The target was a DUF2188 domain-containing protein from Pseudomonadota.

Target sequence: MPTEQIGQYEIEYSGVQLADGKEWTAHVAIFGPSHNPMHRNSIFPEQRISVEHTYPSQQEAEAEGRRFAMEKVEEHGR

Starting minibinder sequence: SFRELQELFNDAWFEAESVEDMLRIYLEKARRAGFSKRRAMRVAARLAESSPEEGARELRRHIEEARRA

A model of the two together, with the target as the first chain:
């Protein structure tokens, strides 16, 4: 699962293939700064985003997940 | 619309400290945007069902409980 550190946030994004074997869904999890080193601070639990859309490949689903996560971190991380 | 409610749902997470808190915030945002509680909860349920990950299990449980109340 691709992950990136964006400022004080950590984003995870993935593509999940539907049963039809052709369509992919975009999924995102976001973690914020943690005051407890024993636990990650989940601020956006892993979930499917843009549920009205599917993507033709894993790479495209991952790209949308990354774009969504970066947008949210920038909007709310300040 | 469904897209608008989806945006409010996603944004509520960034203000919340728990799943219960997130749902309360989402419902308030939806109310201010002119959506009924029933419609907002229906959209939340669809979003939760579309997210099969283990991390969404708590969300689905809270939504089910809230719809029965």
């Amino acid at each position: 699962m691709p992950t990136e550190q964006i400022g004080q946030y950590e984003i995870e994004y993935s593509g999940v293939q539907l049963a039809d074997g052709k369509e992919w869904t975009a999924h995102v999890a976001i973690f914020g700064p943690s005051h407890n080193p024993m636990h990650r601070n989940s601020i956006f639990p892993e979930q499917r985003i843009s549920v009205e859309h599917t993507y033709p490949s894993q790479q495209e689903a991952e790209a949308e997940g990354r774009r969504f996560a970066m947008e949210k971190v920038e909007e709310h991380g300040r | 619309s469904f897209r608008e409610l989806q945006e409010l749902f996603n944004d509520a997470w960034f203000e919340a400290e728990s799943v219960e808190d997130m749902l309360r915030i989402y419902l308030e945002k939806a109310r201010r945007a002119g959506f009924s509680k029933r419609r907002a909860m229906r959209v939340a349920a669809r979003l939760a069902e579309s997210s099969p990950e283990e991390g969404a299990r708590e969300l689905r449980r809270h939504i089910e409980e809230a719809r029965r109340a």

All structures and binding effects described here were computed, and none was measured.

## Trial 1: Ser51Tyr

The binder replacement Ser51Tyr reduced predicted binding, and the starting design remained the running best. In the loop after helix 3, serine had rested against target Gln47 and hydrogen-bonded to the backbone of target Arg48. Tyrosine packed and hydrogen-bonded with Gln47 but gave up the backbone bond, while binder Ser50 shifted from target Val51 to Arg48. The large, rigid ring may have fitted this loop poorly.

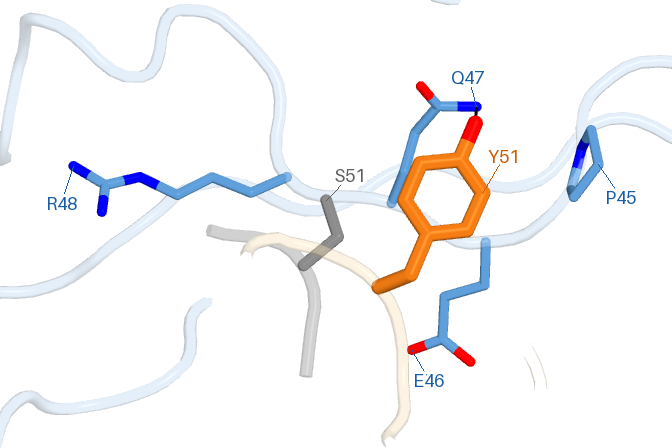
Ser51Tyr beside target Gln47 and Arg48, with the old side chain in gray, the new one in orange and target residues in blue. Only one of the repeated predictions is pictured each time, with dashes for its possible hydrogen bonds; the description keeps to bonds found in a majority of the models.

## Trial 2: Glu53Gln

Glu53Gln scored far below the running best and was dropped. The glutamate, in binder helix 4, had no persistent contact with the target, yet the variant could not be placed reliably in a complex. The contacts did not explain so large an effect.

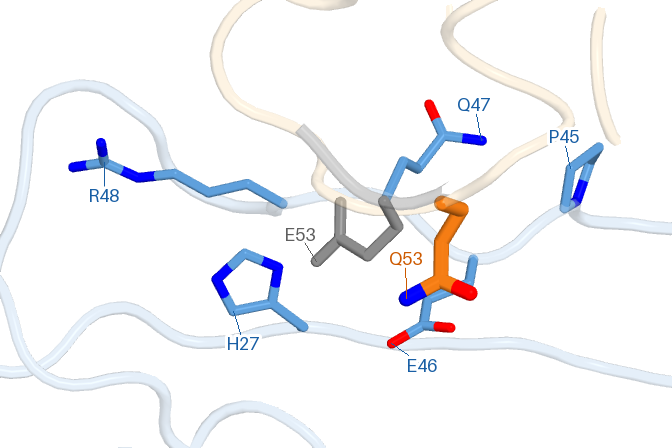
Glu53Gln, superimposed on the earlier design's pose, with target His27 and Pro45 to Arg48.

## Trial 3: Gln6Glu and Ser51Leu

Together, Gln6Glu and Ser51Leu improved predicted binding, and both were carried forward. In helix 1, glutamate kept glutamine's hydrogen bonds to the backbone of target Ser50 and Val51 and added packing against that serine. Leucine at binder position 51 lay against target Pro45 and Gln47. It could not form serine's side-chain hydrogen bond, but binder Ser50 now bonded to the backbone of target Arg48, packing there instead of on Val51.

A carboxylate is a good acceptor for backbone amides, and leucine suits the nonpolar ring of proline. Either replacement could therefore have helped, even though binder Arg46 now lay near the like charge of target Arg48.

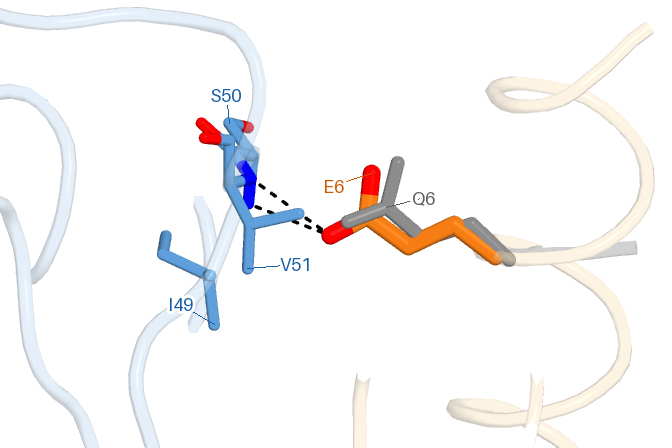
Gln6Glu beside target Ile49, Ser50 and Val51.

## Trial 4: Arg3Gln and Pro52His

Predicted binding was essentially unchanged by Arg3Gln with Pro52His, and neither was kept. In helix 1, Arg3 had only grazed target Glu52, and glutamine made no lasting contact. In the binder loop, Pro52 had brushed target Glu46, whereas histidine packed against it, formed a main-chain hydrogen bond with it and also bonded to target His27. These additions brought no net benefit, perhaps because exposed polar groups bond about as well to water.

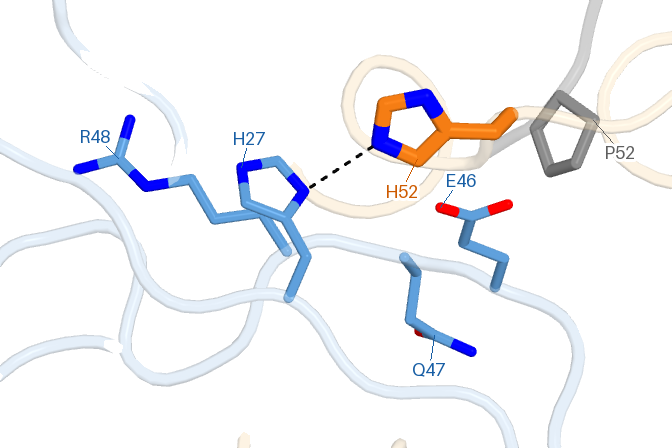
Pro52His with target His27, Glu46, Gln47 and Arg48.

## Trial 5: Phe2Arg and Arg57Glu

Computed binding went down with Phe2Arg and Arg57Glu, so the running best stood. At the start of helix 1, Phe2 had covered target Val51 and Glu52. Arginine formed a salt bridge with Glu52 but left Val51, suggesting that the ion pair was a poor exchange for nonpolar packing. Binder position 57, in helix 4, had no stable target contact in either form, although its charge reversal may also have contributed.

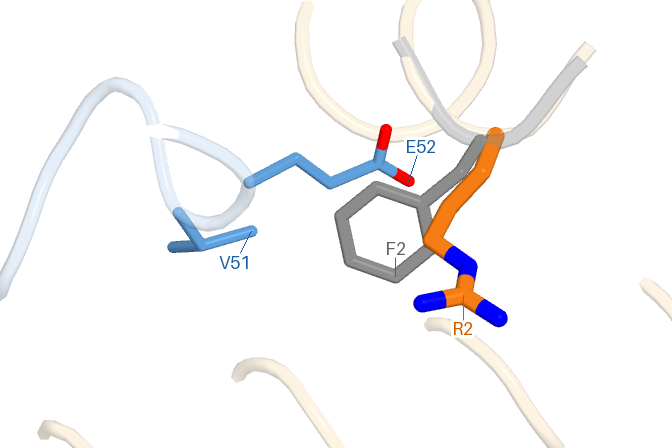
Phe2Arg next to target Val51 and Glu52.

## Trial 6: Ser50His

Ser50His scored about level with the running best and was not adopted. At the end of binder helix 3, serine had packed against target Arg48 and bonded to its backbone. Histidine kept the packing, bonded through its own main chain and also reached target Val51, while binder Arg46 was no longer close to Arg48. The site evidently had room for a larger side chain.

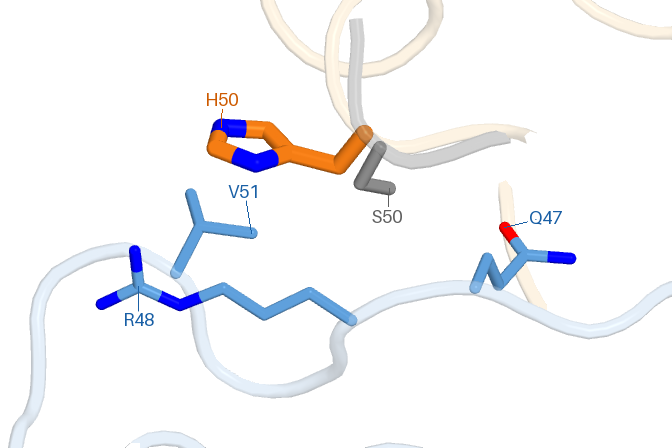
Binder Ser50His among target Gln47, Arg48 and Val51.

## Trial 7: Glu6Pro and Ser50Leu

The combination of Glu6Pro and Ser50Leu greatly reduced predicted binding and was discarded. No dependable bound arrangement emerged. Both original binder residues had hydrogen-bonded to the target backbone, Glu6 at Ser50 and Val51, and Ser50 at Arg48. Neither new side chain can do so, and proline may also have distorted helix 1, but the trial did not separate their effects.

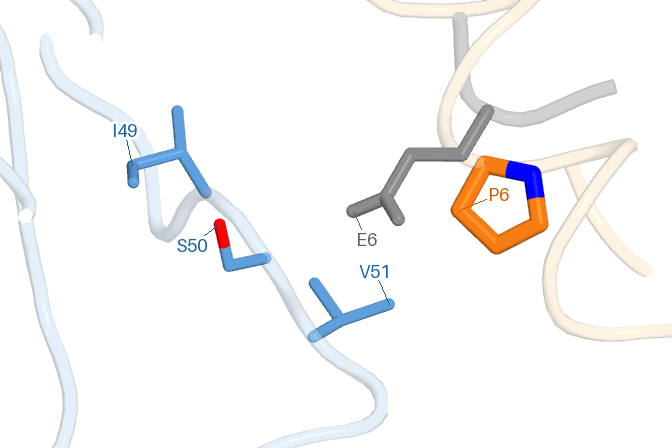
Glu6Pro with target Ile49, Ser50 and Val51.

## Trial 8: Glu6Ile

On its own, Glu6Ile was predicted to destabilize the complex severely, and glutamate was retained. Isoleucine touched target Val51 but lost the hydrogen bonds to the backbone of target Ser50 and Val51. The bond from binder Ser50 to target Arg48 also disappeared. This stretch of target backbone appeared to need a polar partner, a role that a hydrocarbon side chain cannot fill.

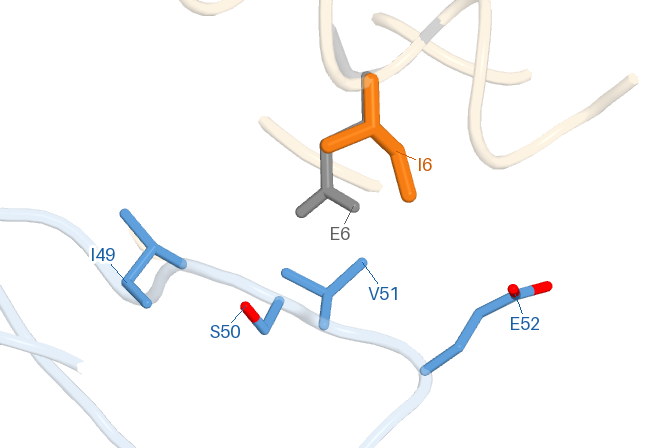
Glu6Ile alongside target Ile49 to Glu52.

## Trial 9: Phe14Ser and Pro52Tyr

With Phe14Ser and Pro52Tyr, computed binding fell steeply, and both were set aside. The variant had no trustworthy position on the target. In helix 1, Phe14 had nestled among target Ile30, Ile43, Phe44, Lys72 and His76, whereas binder Pro52 had scarcely reached target Glu46. A small, polar serine would leave the largely nonpolar site unfilled. That seemed the likelier cause, although tyrosine's part was not isolated.

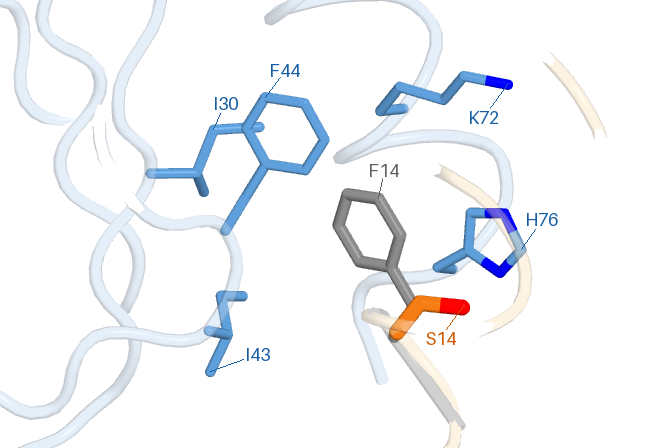
Phe14Ser, overlaid on the earlier design's pose, with target Ile30, Ile43, Phe44, Lys72 and His76.

## Trial 10: Arg46Met

Arg46Met left predicted binding about where it was and was not carried forward. The arginine in binder helix 3 had sat near target Arg48, and methionine removed this pairing of positive charges without establishing a contact of its own. Any repulsion was probably weak, as is common between flexible side chains in water.

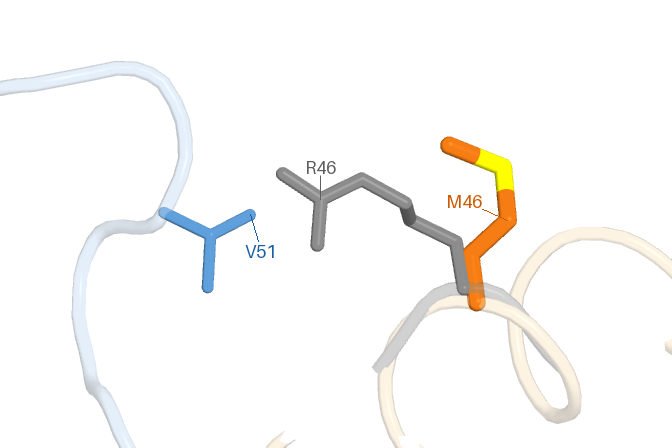
Arg46Met shown with target Val51.

## Trial 11: Met41Leu

The Met41Leu variant scored above the running best and took its place. Neither side chain at this helix 3 position engaged the target consistently, so the contacts offered no explanation. Leucine is less flexible than methionine and may have improved the binder's internal packing.

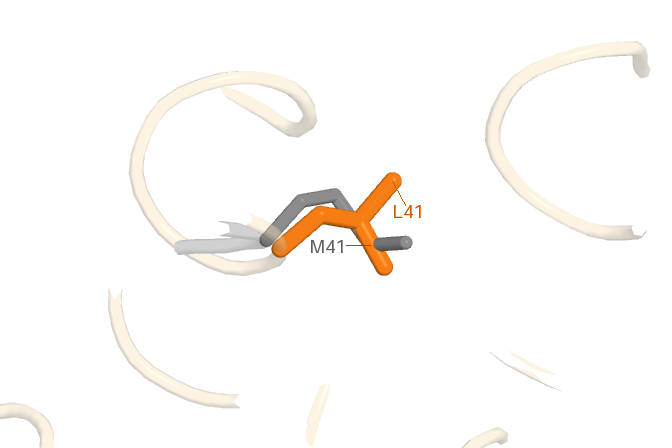
Met41Leu, with no target residue near enough to be drawn.

## Trial 12: Glu6Gln and Ser50His

Predicted binding was reduced by Glu6Gln with Ser50His, and the pair was rejected. Glutamine packed against target Ser50 and Val51 but kept the backbone hydrogen bond only to Val51. Histidine again spanned target Arg48 and Val51. Because Ser50His alone had been neutral, the loss probably arose at binder position 6, where a charged acceptor may have held the target backbone better than an amide did.

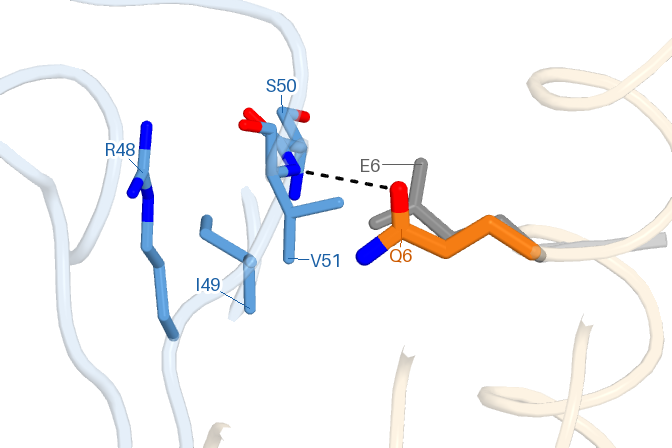
Glu6Gln beside target Arg48 to Val51.

## Trial 13: Phe2Glu and Asp11Ser

Phe2Glu and Asp11Ser together scored far below the running best, which stayed in place. The bound arrangement of this variant was too uncertain to interpret. Both positions lay in helix 1, where Phe2 had packed against target Val51 and Glu52, and Asp11 had formed a salt bridge with target Lys72 and a hydrogen bond with His76. Glutamate would bring a negative charge toward Glu52, and serine would forfeit the salt bridge, so either could have been responsible.

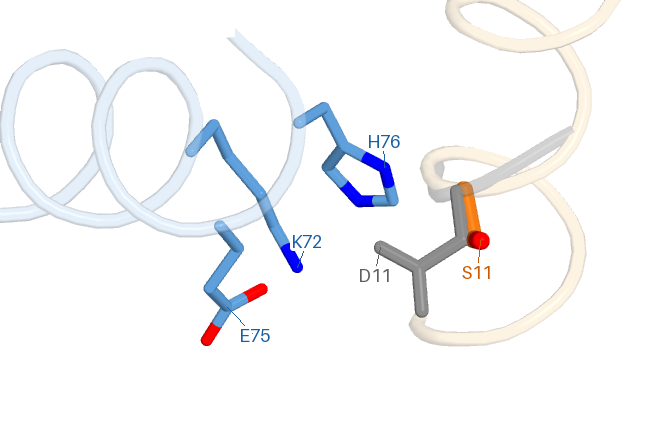
Asp11Ser, placed on the earlier design's pose, with target Lys72, Glu75 and His76.

## Trial 14: Glu6Ile and Arg46Phe

Computed binding dropped sharply when Glu6Ile was paired with Arg46Phe, and neither was retained. Both new side chains leaned on target Val51, and phenylalanine removed the like charge near target Arg48, but the hydrogen bonds from binder position 6 to the target backbone were gone. As in trial 8, nonpolar contact with Val51 apparently could not substitute for them.

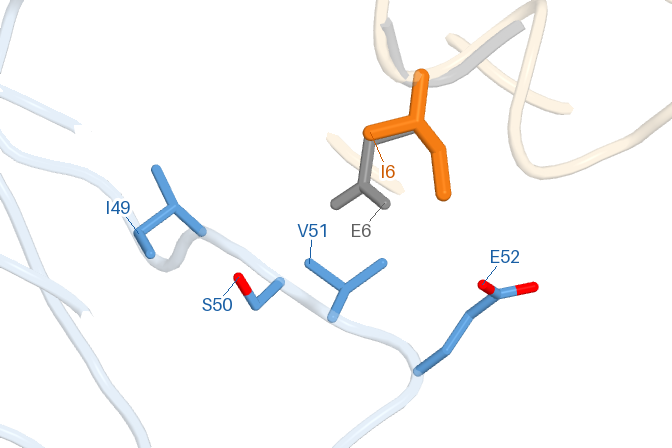
Glu6Ile with target Ile49, Ser50, Val51 and Glu52.

## Trial 15: Ser50His and Gly55Val

Ser50His with Gly55Val was predicted to stabilize the complex, and both entered the running best. Histidine packed against target Arg48 and Val51, though without serine's hydrogen bond to the Arg48 backbone, and binder Arg46 no longer lay near Arg48. Position 55, in binder helix 4, had no sustained target contact before or after.

Since Ser50His alone had made little difference in an earlier background, the gain may have come from valine or from the combination. Replacing a flexible glycine could have steadied the binder's fold, but the contacts did not establish this.

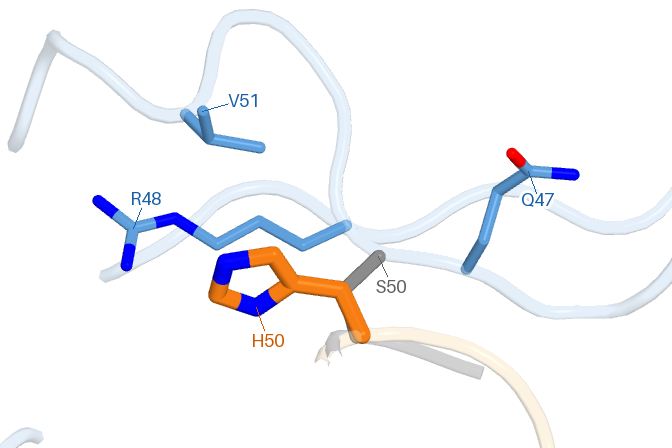
Binder Ser50His next to target Gln47, Arg48 and Val51.

## Trial 16: Asn10Val and Leu47Phe

Asn10Val and Leu47Phe caused a large reduction in predicted binding and were not kept. In helix 1, valine preserved asparagine's contacts with target Phe44 and Phe68 and added Lys72. In helix 3, phenylalanine met target Val51 as leucine had. No contact was lost that could explain the result. The β-branched valine may have suited the helix poorly, or the larger ring may have crowded the interface.

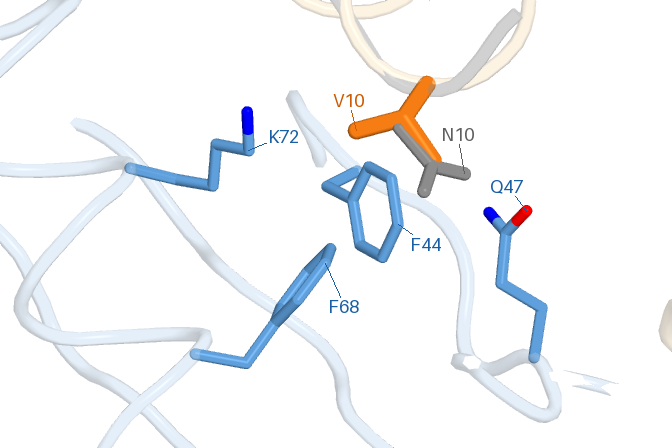
Asn10Val among target Phe44, Gln47, Phe68 and Lys72.

## Trial 17: Phe2His and Phe14Ile

The variant carrying Phe2His and Phe14Ile scored below the running best, so both helix 1 phenylalanines stayed. Histidine hydrogen-bonded to target Glu52 but lost Val51. Isoleucine still touched target Phe44, Lys72 and His76 but no longer reached Ile30 or Ile43, and binder Asp11 lost its hold on His76. Thinner nonpolar packing at either site could have accounted for the decline.

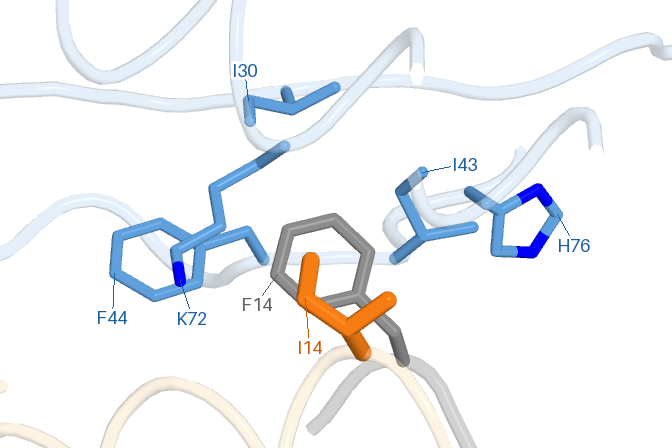
Phe14Ile with target Ile30, Ile43, Phe44, Lys72 and His76.

## Trial 18: Asn10Ile and Arg46His

Asn10Ile with Arg46His was predicted to destabilize the complex greatly, and the running best was retained. Like valine before it, isoleucine kept the contacts with target Phe44 and Phe68 and added Lys72. Binder Arg46 had only skimmed target Val51, and histidine made no regular contact. Position 46 had tolerated methionine, whereas both variants with a β-branched residue at position 10 fared badly. This pointed to the loss of Asn10, although it was never replaced alone and the contacts revealed no cause.

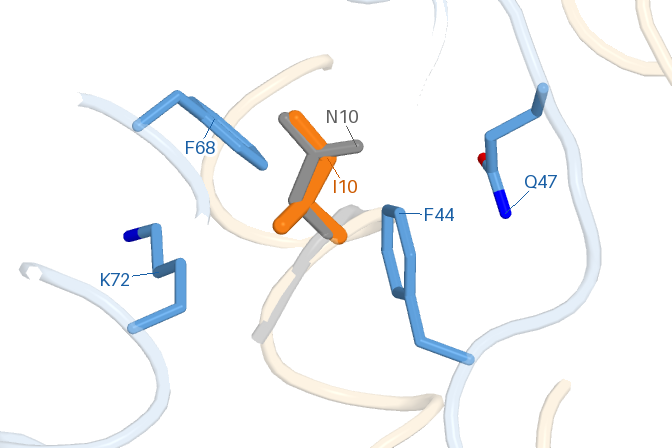
Asn10Ile beside target Phe44, Gln47, Phe68 and Lys72.

## The final design and the target's preferences

The best design overall combined Gln6Glu, Met41Leu, Ser50His, Ser51Leu and Gly55Val. Its predicted binding was far above that of the starting design, and its interface was modelled with confidence.

Final sequence: SFRELEELFNDAWFEAESVEDMLRIYLEKARRAGFSKRRALRVAARLAEHLPEEVARELRRHIEEARRA

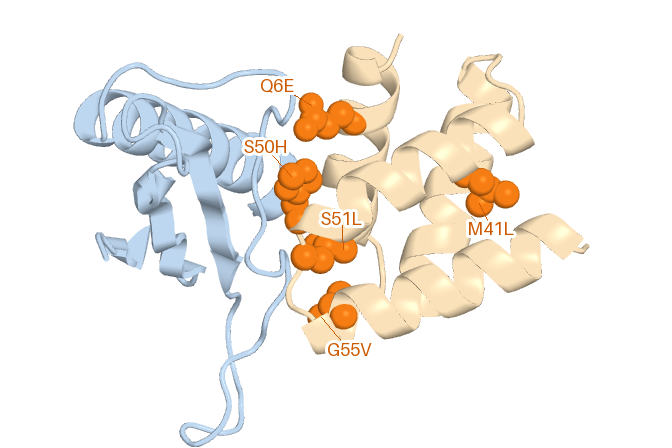
The whole final complex, with the target in pale blue, the binder in pale orange and the side chains that differ from the start as orange spheres.

The predictions favored an interface carried mainly by binder helix 1. Phe14 filled the site formed by target Ile30, Ile43, Phe44, Lys72 and His76, Trp13 covered target Phe44 and Pro45, and Phe2 lay over target Val51 and Glu52. Between these aromatic residues, the preferred side chains were polar: glutamate at position 6 to bond with the backbone of target Ser50 and Val51, and asparagine at position 10 against target Phe44 and Phe68. Binder Glu7 and Asp11 formed salt bridges with target Lys72. Of these positions, only 6 was varied alone, and 7 and 13 were never varied.

Beside this helix, the favored design packed Leu47 against target Val51, His50 against target Arg48 and Val51, and Leu51 against target Gln47. Away from the interface, it carried Leu41 and Val55.

The predictions argued against a nonpolar residue at binder position 6, tyrosine at 51 and glutamine in place of Glu53. On the weaker evidence of paired replacements, they also disfavored smaller side chains at 14, polar or charged ones at 2, β-branched ones at 10 and loss of the acid at 11. They favored keeping the aromatic packing and the hydrogen bonds from position 6 together, since extra contacts elsewhere did not reliably improve computed binding.